# Binder mutations at the surface of a putative Fis-like DNA-binding protein

A phenylalanine, flanked by aliphatic side chains and bordered by acidic ones, marks the binding site on this putative Fis-like DNA-binding protein from Gammaproteobacteria. Its designed partner is a helical minibinder of 87 residues. All structures and outcomes here are model predictions, untested by experiment.

Target sequence: MESPEMRKPELTLAQADSRDTLRNCVRRSLNDFFRNLDGENVSELYDTVLAEMEIPLLEKVLEYTRGNQTRAAEMLGLNRGTLRKKLKQYGLL

Starting binder sequence: SKKEEEEVEVMVEYVLVAAKQIGGETQAREQVVSMIKSPSMVRKLIEKLEELKKEYEKKKDARSKLAVLQLRIFIKNFKRLLKKMEA

Co-folded model of the target and the binder:
Amino acid sequence: MESPEMRKPELTLAQADSRDTLRNCVRRSLNDFFRNLDGENVSELYDTVLAEMEIPLLEKVLEYTRGNQTRAAEMLGLNRGTLRKKLKQYGLL
Amino acid sequence: SKKEEEEVEVMVEYVLVAAKQIGGETQAREQVVSMIKSPSMVRKLIEKLEELKKEYEKKKDARSKLAVLQLRIFIKNFKRLLKKMEA
Repeated sequence: MESPEMRKPELTLAQADSRDTLRNCVRRSLNDFFRNLDGENVSELYDTVLAEMEIPLLEKVLEYTRGNQTRAAEMLGLNRGTLRKKLKQYGLL
Repeated sequence: SKKEEEEVEVMVEYVLVAAKQIGGETQAREQVVSMIKSPSMVRKLIEKLEELKKEYEKKKDARSKLAVLQLRIFIKNFKRLLKKMEA
């Protein structure tokens, strides 16, 4: 049984962080992203992550409301105009 | 050669899916590395990824900028692998 430089890191808390909560999914994805940056600079991370979360949120709510944008806006807590603007921005019609 | 080209296209697909999102980069890289059988495959992979990167560089939206960043990282990693294989 050996350690360290040749072994995979087995002592991570990945099991505890593998819960399917939204926060933990985001943490897991970002951990992999940062681990792989390889010295590159990132300048638009806030808007990038926001879009990655907003798109599936809008898609799922529209799916649930069968395309009813008024009901979707109510569920999201957005006014209809704001919802339409976001849908156009992301190409979701 | 034809089979090799088809396998390289699958590799490109794995990379592109990961490049267009946050997360899954390690898994995609490991999957592609497991499919590499020769330096020739790596050279073809790099060539195709460079072409894709140029296509995304023409776009201005945040998702395309993410893809460019990610493709640059993947290409850098595969270029390092190629140098090791040819040393």

The phenylalanine, target Phe33, initially meets binder Ile22, Leu69 and Gln70. Target Asp32 and Asn36 hydrogen-bond to the start of binder helix 2, while Asp38, Glu40 and Glu44, in a target loop, pair with basic residues of helix 4. Each candidate is made from and compared with the parent sequence, meaning the best design up to that point. All mutations are in the binder.

## Helix 4 and the acidic border

The first candidate combines Arg63Tyr, Lys65Asn and Arg80Asn in helix 4. Arg63 grazes target Glu52 and Ile55, while Lys65 and Arg80 form salt bridges with target Glu44 and Asp38, respectively. Given these mutations, the candidate is expected to bind less well than the parent sequence. Tyr63 rests against target Ile55 and Tyr90, and Asn65 hydrogen-bonds to Glu44, but Asn80 disengages. The new contacts probably fail to repay the lost charge pairs.

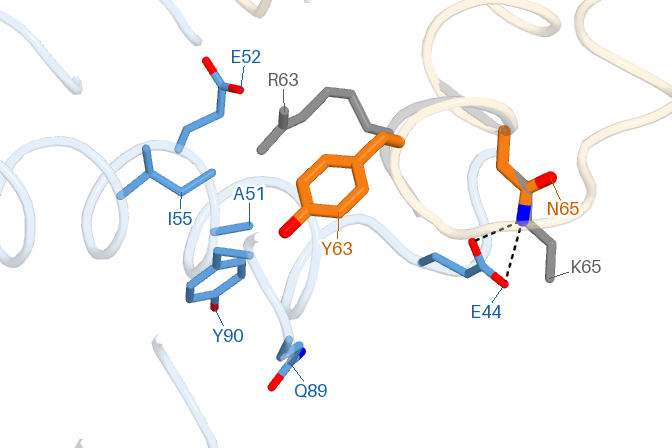
Arg63Tyr and Lys65Asn, with old side chains in gray, new ones in orange, and target residues including Glu44, Glu52, Ile55 and Tyr90 in blue. Each close-up shows one of several predicted models, with close polar atoms joined by dashes; only those that persist from model to model count as bonds in the text.

Lys65Tyr alone replaces the lysine that lies against target Glu44 and pairs with its charge. The change is predicted to be about neutral for binding and is not kept. Tyr65 still contacts Glu44 and hydrogen-bonds to the backbone of target Ser43, while binder Ile22 gains contact with target Glu52. This salt bridge therefore appears replaceable.

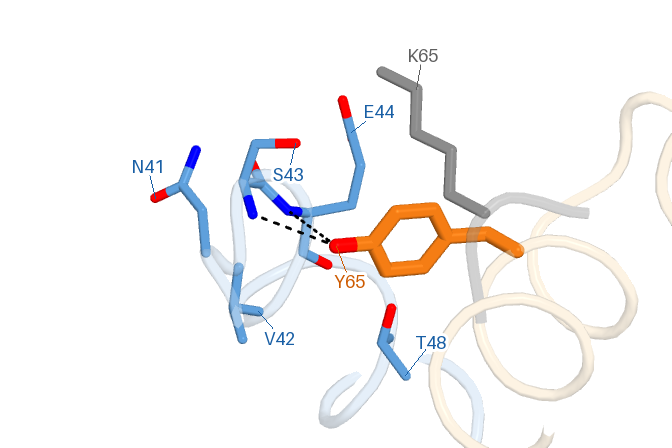
Lys65Tyr beside target Ser43, Glu44 and Thr48.

Glu25Met in helix 2 comes with Ala62Asn and Ile73Ala in helix 4. Glu25 touches target Asn36 and bonds through its backbone to Asp32, bringing like charges close. Ala62 skims target Glu44 and Thr48, and Ile73 lies against Leu37 and Glu40. By the model's reckoning, this candidate is a stronger binder, and it becomes the parent sequence. Met25 preserves the glutamate's contacts, Asn62 meets Glu44, and Ala73 retains only marginal contact. Relief of repulsion at Asp32 is a plausible reason, although no mutation is isolated.

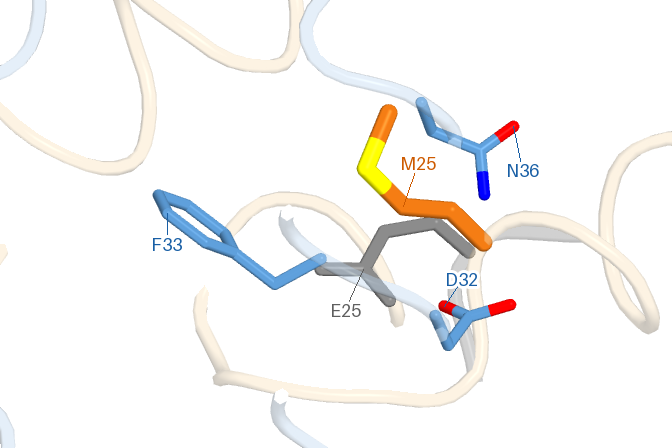
Glu25Met with target Asp32, Phe33 and Asn36.

Lys65Arg and Arg80Phe replace the helix 4 salt-bridge partners of target Glu44 and Asp38. With this pair, predicted binding weakens. Arg65 only brushes Glu44, Phe80 finds no lasting contact, and binder Lys76 loses its hydrogen bond to the Asp38 backbone. Poorer pairing with the acidic loop may explain the decline.

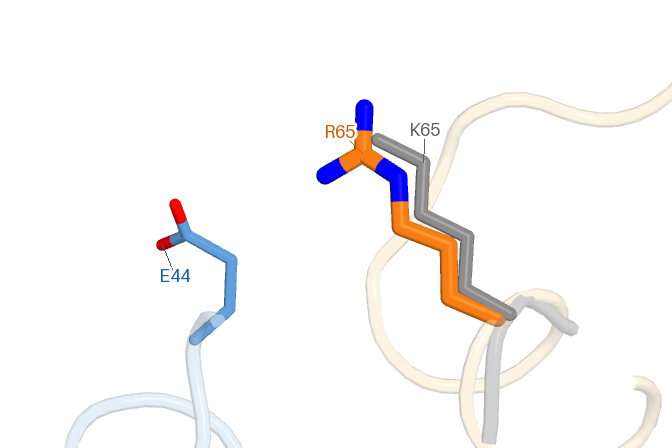
Lys65Arg beside target Glu44.

Gly24Asp, in the loop before helix 2, accompanies Arg63Gln and Leu69Arg. The Gly24 backbone bonds to target Asp32, Arg63 now pairs with Glu52, and Leu69 sits among target Phe33, Leu37, Glu40 and Val42. Computed affinity turns out far lower. Asp24 keeps the backbone bond, Gln63 loses the salt bridge, and Arg69 lies along target Asn41 and Val42, pairing with Glu44 in place of binder Lys65. Likely costs include lost nonpolar contact with Phe33 and a new negative charge near Asp32.

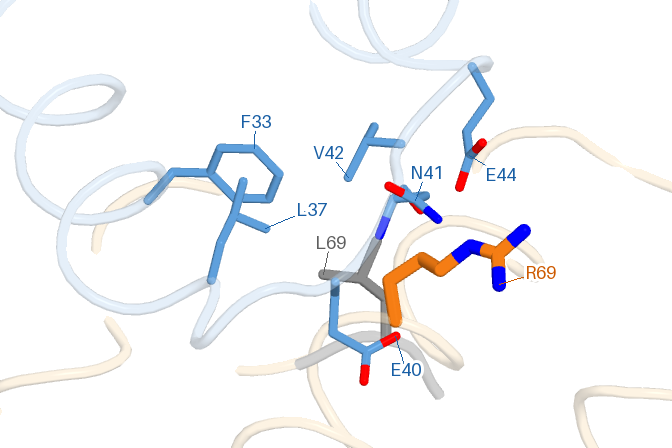
Leu69Arg among target Phe33, Leu37, Asn41, Val42 and Glu44.

## The start of helix 2 and the face of helix 4

The next candidate carries Thr26Asn, Ala73Arg and Lys76Tyr. Thr26 in helix 2 hydrogen-bonds to target Asp32 and Asn36, Ala73 grazes the target loop, and Lys76 engages the Asp38 backbone and the Glu40 charge. Given these mutations, binding is expected to fall short of the parent sequence's. Arg73 gains salt bridges to Asp38 and Glu40, but Tyr76 disengages, Asn26 lacks the side-chain bond to Asp32, and binder Lys65 and Arg80 lose their salt bridges. The losses seem to outweigh the added pairing.

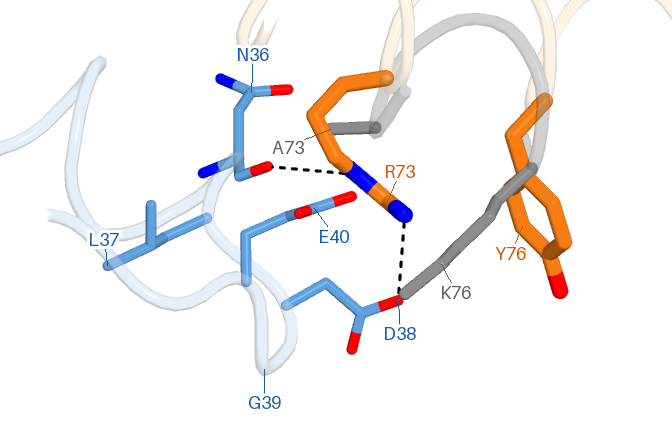
Ala73Arg and Lys76Tyr along target Asn36 to Glu40.

Gly23Asn, Gly24Lys and Thr26Trp alter the turn into helix 2. Gly23 lightly contacts target Ser29 and Asp32, Gly24 bonds to Asp32, and Thr26 bonds to both Asp32 and Asn36. The change is predicted to hurt binding severely. The binder cannot be placed reliably, so its contacts are unknown. Glycine allows backbone shapes that other residues resist, and this turn may also lack room for bulky groups.

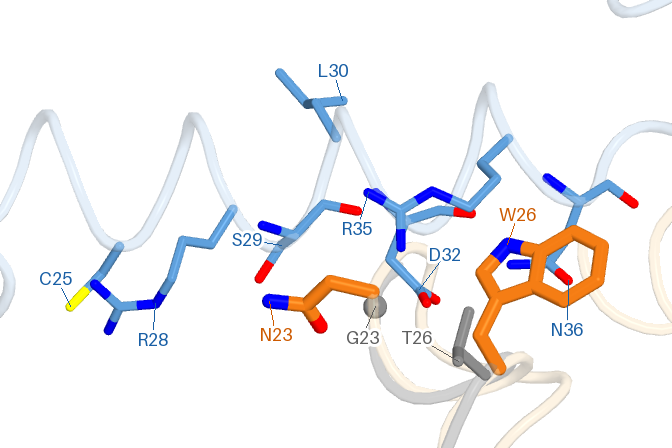
Thr26Trp and Gly23Asn, overlaid on the parent pose, near target Ser29, Asp32 and Asn36.

Gln70Arg and Arg80Ser replace a helix 4 glutamine resting on target Phe33 and the arginine paired with Asp38. The model rates this candidate a much weaker binder. Arg70 still meets Phe33, but Ser80 makes no stable contact. Binder Lys76 shifts its salt bridge from Glu40 to Asp38 and loses its backbone partner, while Ile22 leaves target Val49, suggesting a disturbance well beyond the mutated sites.

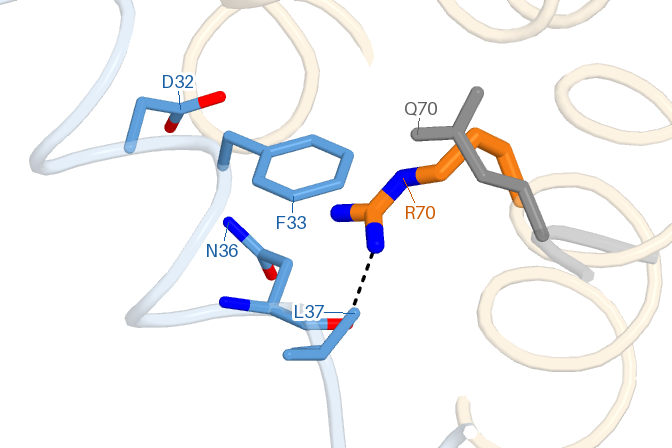
Gln70Arg with target Asp32, Phe33, Asn36 and Leu37.

Met25Ile, Lys65Leu and Lys76Tyr come next. Met25 contacts target Asp32 and Asn36, Lys65 pairs with Glu44, and Lys76 holds Asp38 and Glu40. With these mutations, modelled binding weakens sharply. No trustworthy arrangement of the complex emerges, so contacts cannot explain the result, though removing positive charge opposite an acidic surface may contribute.

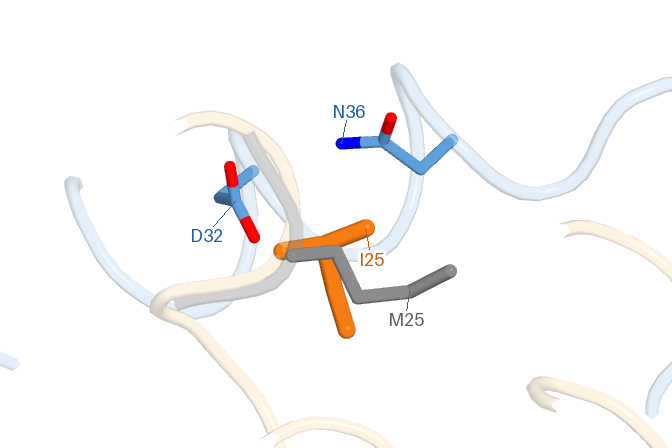
Met25Ile, superimposed on the parent pose, beside target Asp32 and Asn36.

## The binder loop at the nonpolar patch

Ile22Val is paired with Arg63Asn. Ile22 reaches from the binder loop to target Ser29, Leu30, Phe33 and Val49, and Arg63 forms a salt bridge with Glu52. Predicted affinity comes out lower. The shorter valine no longer reaches Val49, and Asn63 leaves the interface. Either loss could be responsible.

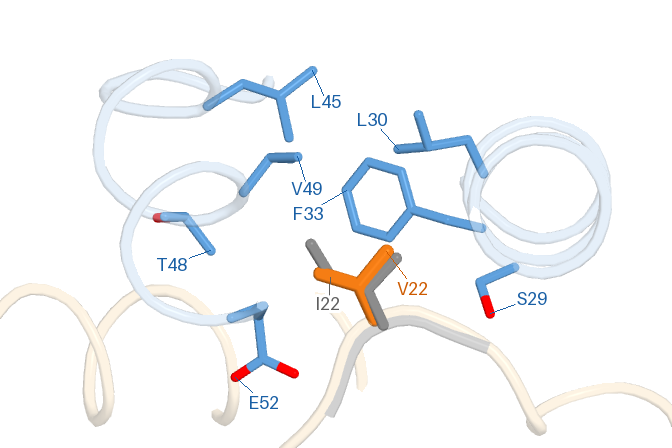
Ile22Val among target Ser29, Leu30, Phe33 and Val49.

Ile22Val recurs with Arg80His, shortening the same nonpolar side chain while replacing a partner of target Asp38. Given this pair, the candidate is expected to fall far short of the parent sequence in binding. Val22 gains a backbone hydrogen bond to Ser29 but again misses Val49, and His80 has no lasting contact. Histidine, shorter and mostly uncharged, is probably a poor substitute for this arginine.

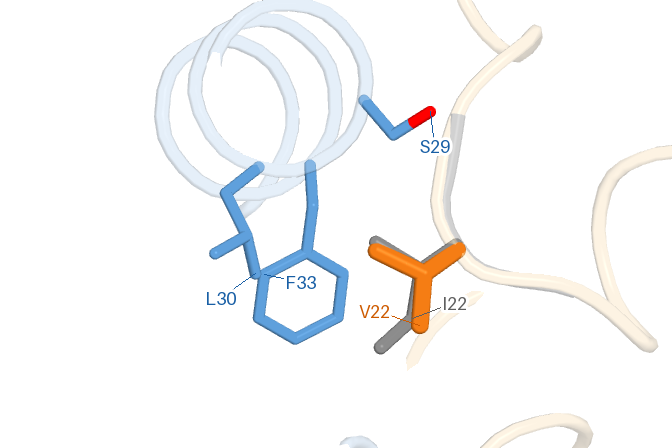
Ile22Val near target Ser29, Leu30 and Phe33, with the parent binder overlaid on the new pose.

## Helix 2 opposite Asp32 and Asn36

Arg29Lys changes a helix 2 residue that hydrogen-bonds to target Asn36, and Val68Ala trims a helix 4 residue with no persistent target contact. The change is predicted to help binding, and both mutations enter the parent sequence. Lys29 keeps the bond, Ala68 stays off the interface, and binder Lys65 loses its salt bridge to Glu44. These contacts neither explain the gain nor show which mutation supplies it.

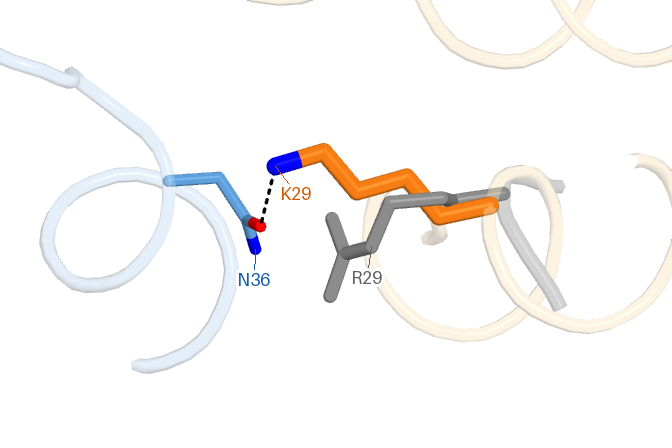
Arg29Lys beside target Asn36.

Thr26His and Arg63His replace the threonine bonded to target Asp32 and Asn36 and the arginine paired with Glu52. By the model's reckoning, the candidate is a weaker binder. His26 retains only the backbone bond to Asp32, and His63 offers Glu52 a hydrogen bond instead of a salt bridge. Threonine's compact hydroxyl group probably fits its polar partners better than a ring can.

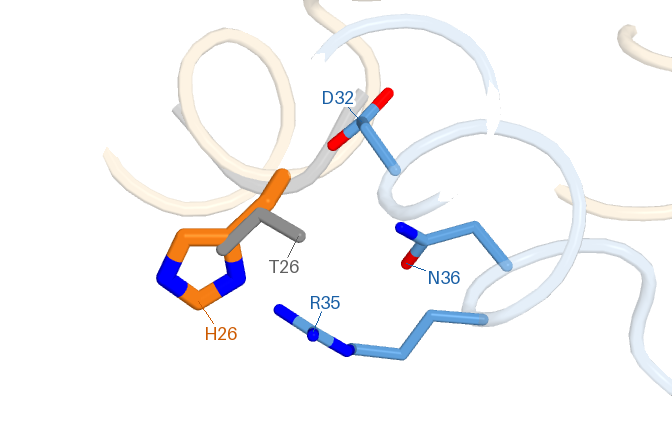
Thr26His with target Asp32, Arg35 and Asn36.

Thr26Phe removes the same hydroxyl, this time alongside Arg72Asn and Asn77Lys in helix 4. Arg72 pairs with target Glu40, while Asn77 scarcely reaches Asp38. With these mutations, predicted binding drops steeply. Phe26 keeps only its backbone bond, Asn72 hydrogen-bonds to Glu40, and Lys77 gains contact with Asn36 and a salt bridge to Asp38. Binder Lys29 releases Asn36 and Leu69 leaves Phe33, so the new charge pair apparently cannot offset the wider losses.

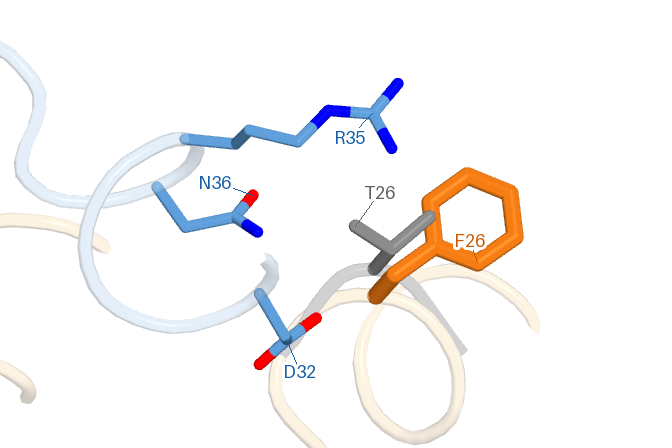
Thr26Phe with target Asp32, Arg35 and Asn36.

## Helix 1 and the contact helices

Val15Ala shortens a helix 1 residue that has no stable contact with the target. Computed affinity turns out higher, and the mutation is carried forward. Ala15 also stays clear of the target, but binder Ala73 now rests on target Leu37, and Lys76 lies against Glu40. The effect seems indirect, perhaps a small adjustment in how the binder's helices settle together.

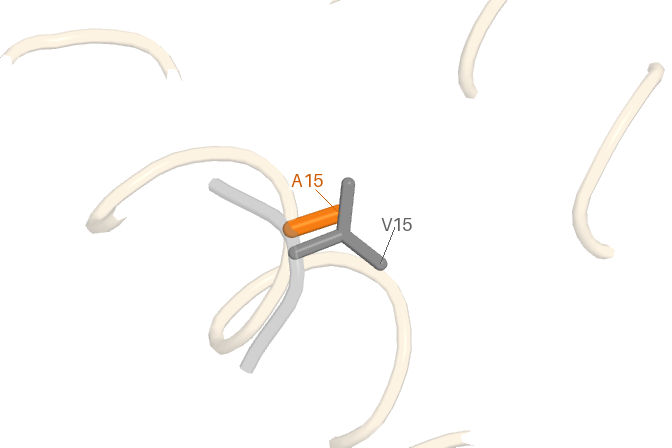
Val15Ala in the binder, with no target residue near enough to be drawn.

Ala73Arg, Lys76Val and Arg80Glu alter the residues facing the target loop, where Ala73 touches Leu37, Lys76 holds Asp38 and Glu40, and Arg80 pairs with Asp38. Given these mutations, the candidate is expected to bind less well than the parent sequence. Arg73 pairs with both acids, but Val76 and Glu80 disengage, and binder Leu69 loses Phe33. Again, arginine at 73 seems unable to make up for charge pairs lost farther along the helix.

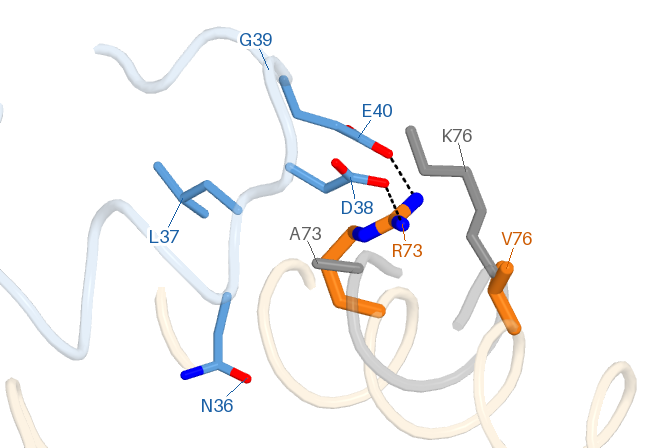
Ala73Arg and Lys76Val along target Asn36 to Glu40.

Lys29His alone replaces the helix 2 lysine that hydrogen-bonds to target Asn36. The change is predicted to hurt binding greatly. His29 only grazes Asn36, and binder Lys76 no longer lies against Glu40. Since arginine and lysine both make the hydrogen bond, this position probably needs their reach, and perhaps their charge.

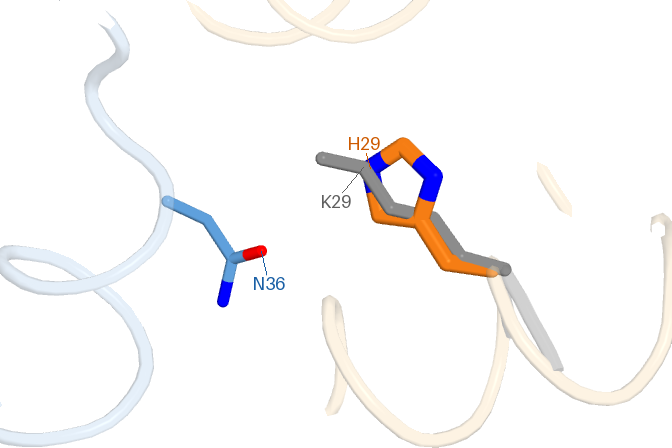
Lys29His beside target Asn36, with the parent binder superimposed on the new pose.

Arg63Glu reverses the charge paired with target Glu52, and Leu69Phe enlarges the residue among Phe33, Leu37, Glu40 and Val42. The model judges this candidate a far weaker binder. Glu63 leaves the interface, while Phe69 keeps the nonpolar partners and exchanges Glu40 for Asn41. Repulsion from Glu52, an awkward fit of the ring, or both may be at work.

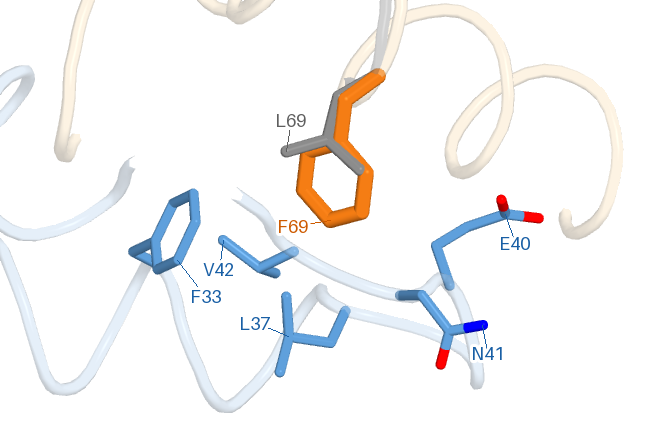
Leu69Phe among target Phe33, Leu37, Glu40, Asn41 and Val42, with the parent binder overlaid on the new pose.

Lys76Arg replaces the lysine that bonds to the target Asp38 backbone and pairs with Glu40. With this mutation, predicted binding holds roughly steady, and the parent sequence is retained. Arg76 keeps both interactions and adds a salt bridge to Asp38, but binder Leu69 and Ala73 lose contact with Leu37. The gain and losses may cancel.

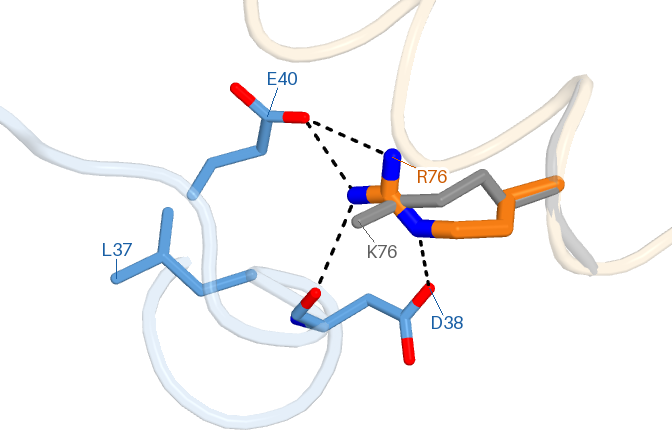
Lys76Arg near target Leu37, Asp38 and Glu40, with the parent binder placed on the new pose.

## The interface as a whole

The best design carries Val15Ala, Glu25Met, Arg29Lys, Ala62Asn, Val68Ala and Ile73Ala. It is predicted to bind far better than the starting design, and its interface is modelled with confidence.

Final binder sequence: SKKEEEEVEVMVEYALVAAKQIGGMTQAKEQVVSMIKSPSMVRKLIEKLEELKKEYEKKKDNRSKLAALQLRAFIKNFKRLLKKMEA

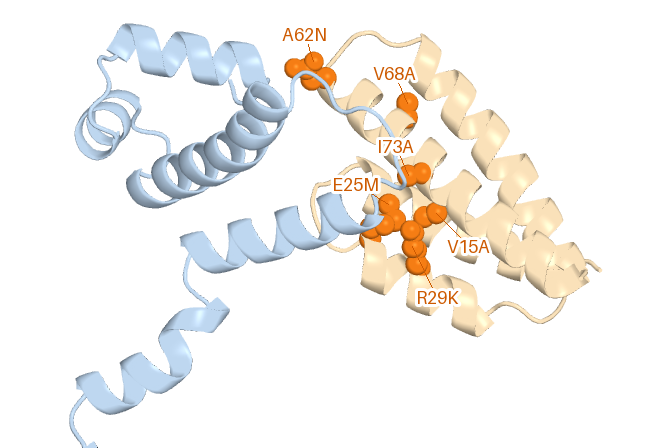
The final complex, with the target in pale blue, the binder in pale orange, and side chains that differ from the start as orange spheres.

The predictions favor an aliphatic cover for target Phe33 and its neighbors, supplied by binder Ile22, Leu66 and Leu69, with Gln70 alongside. Opposite target Asp32 and Asn36, they favor glycines at binder positions 23 and 24, uncharged methionine at 25, threonine at 26 and a long, basic hydrogen-bond donor at 29. The acidic border is best met by positive charges: Arg63 for target Glu52, Arg72 and either lysine or arginine at 76 for Glu40, and Arg80 for Asp38. The salt bridge from position 65 appears dispensable. Alanine is favored at 15, away from the interface, and accompanies gains at 68 and 73.

Most mutations come in groups, so these preferences are firmest at 15, 29, 65 and 76, where single changes are available. Within that limit, the predictions argue against shortening Ile22, crowding the turn into helix 2, placing histidine at 29, putting a charge or ring at 69, and removing the basic side chains at 63, 72, 76 and 80.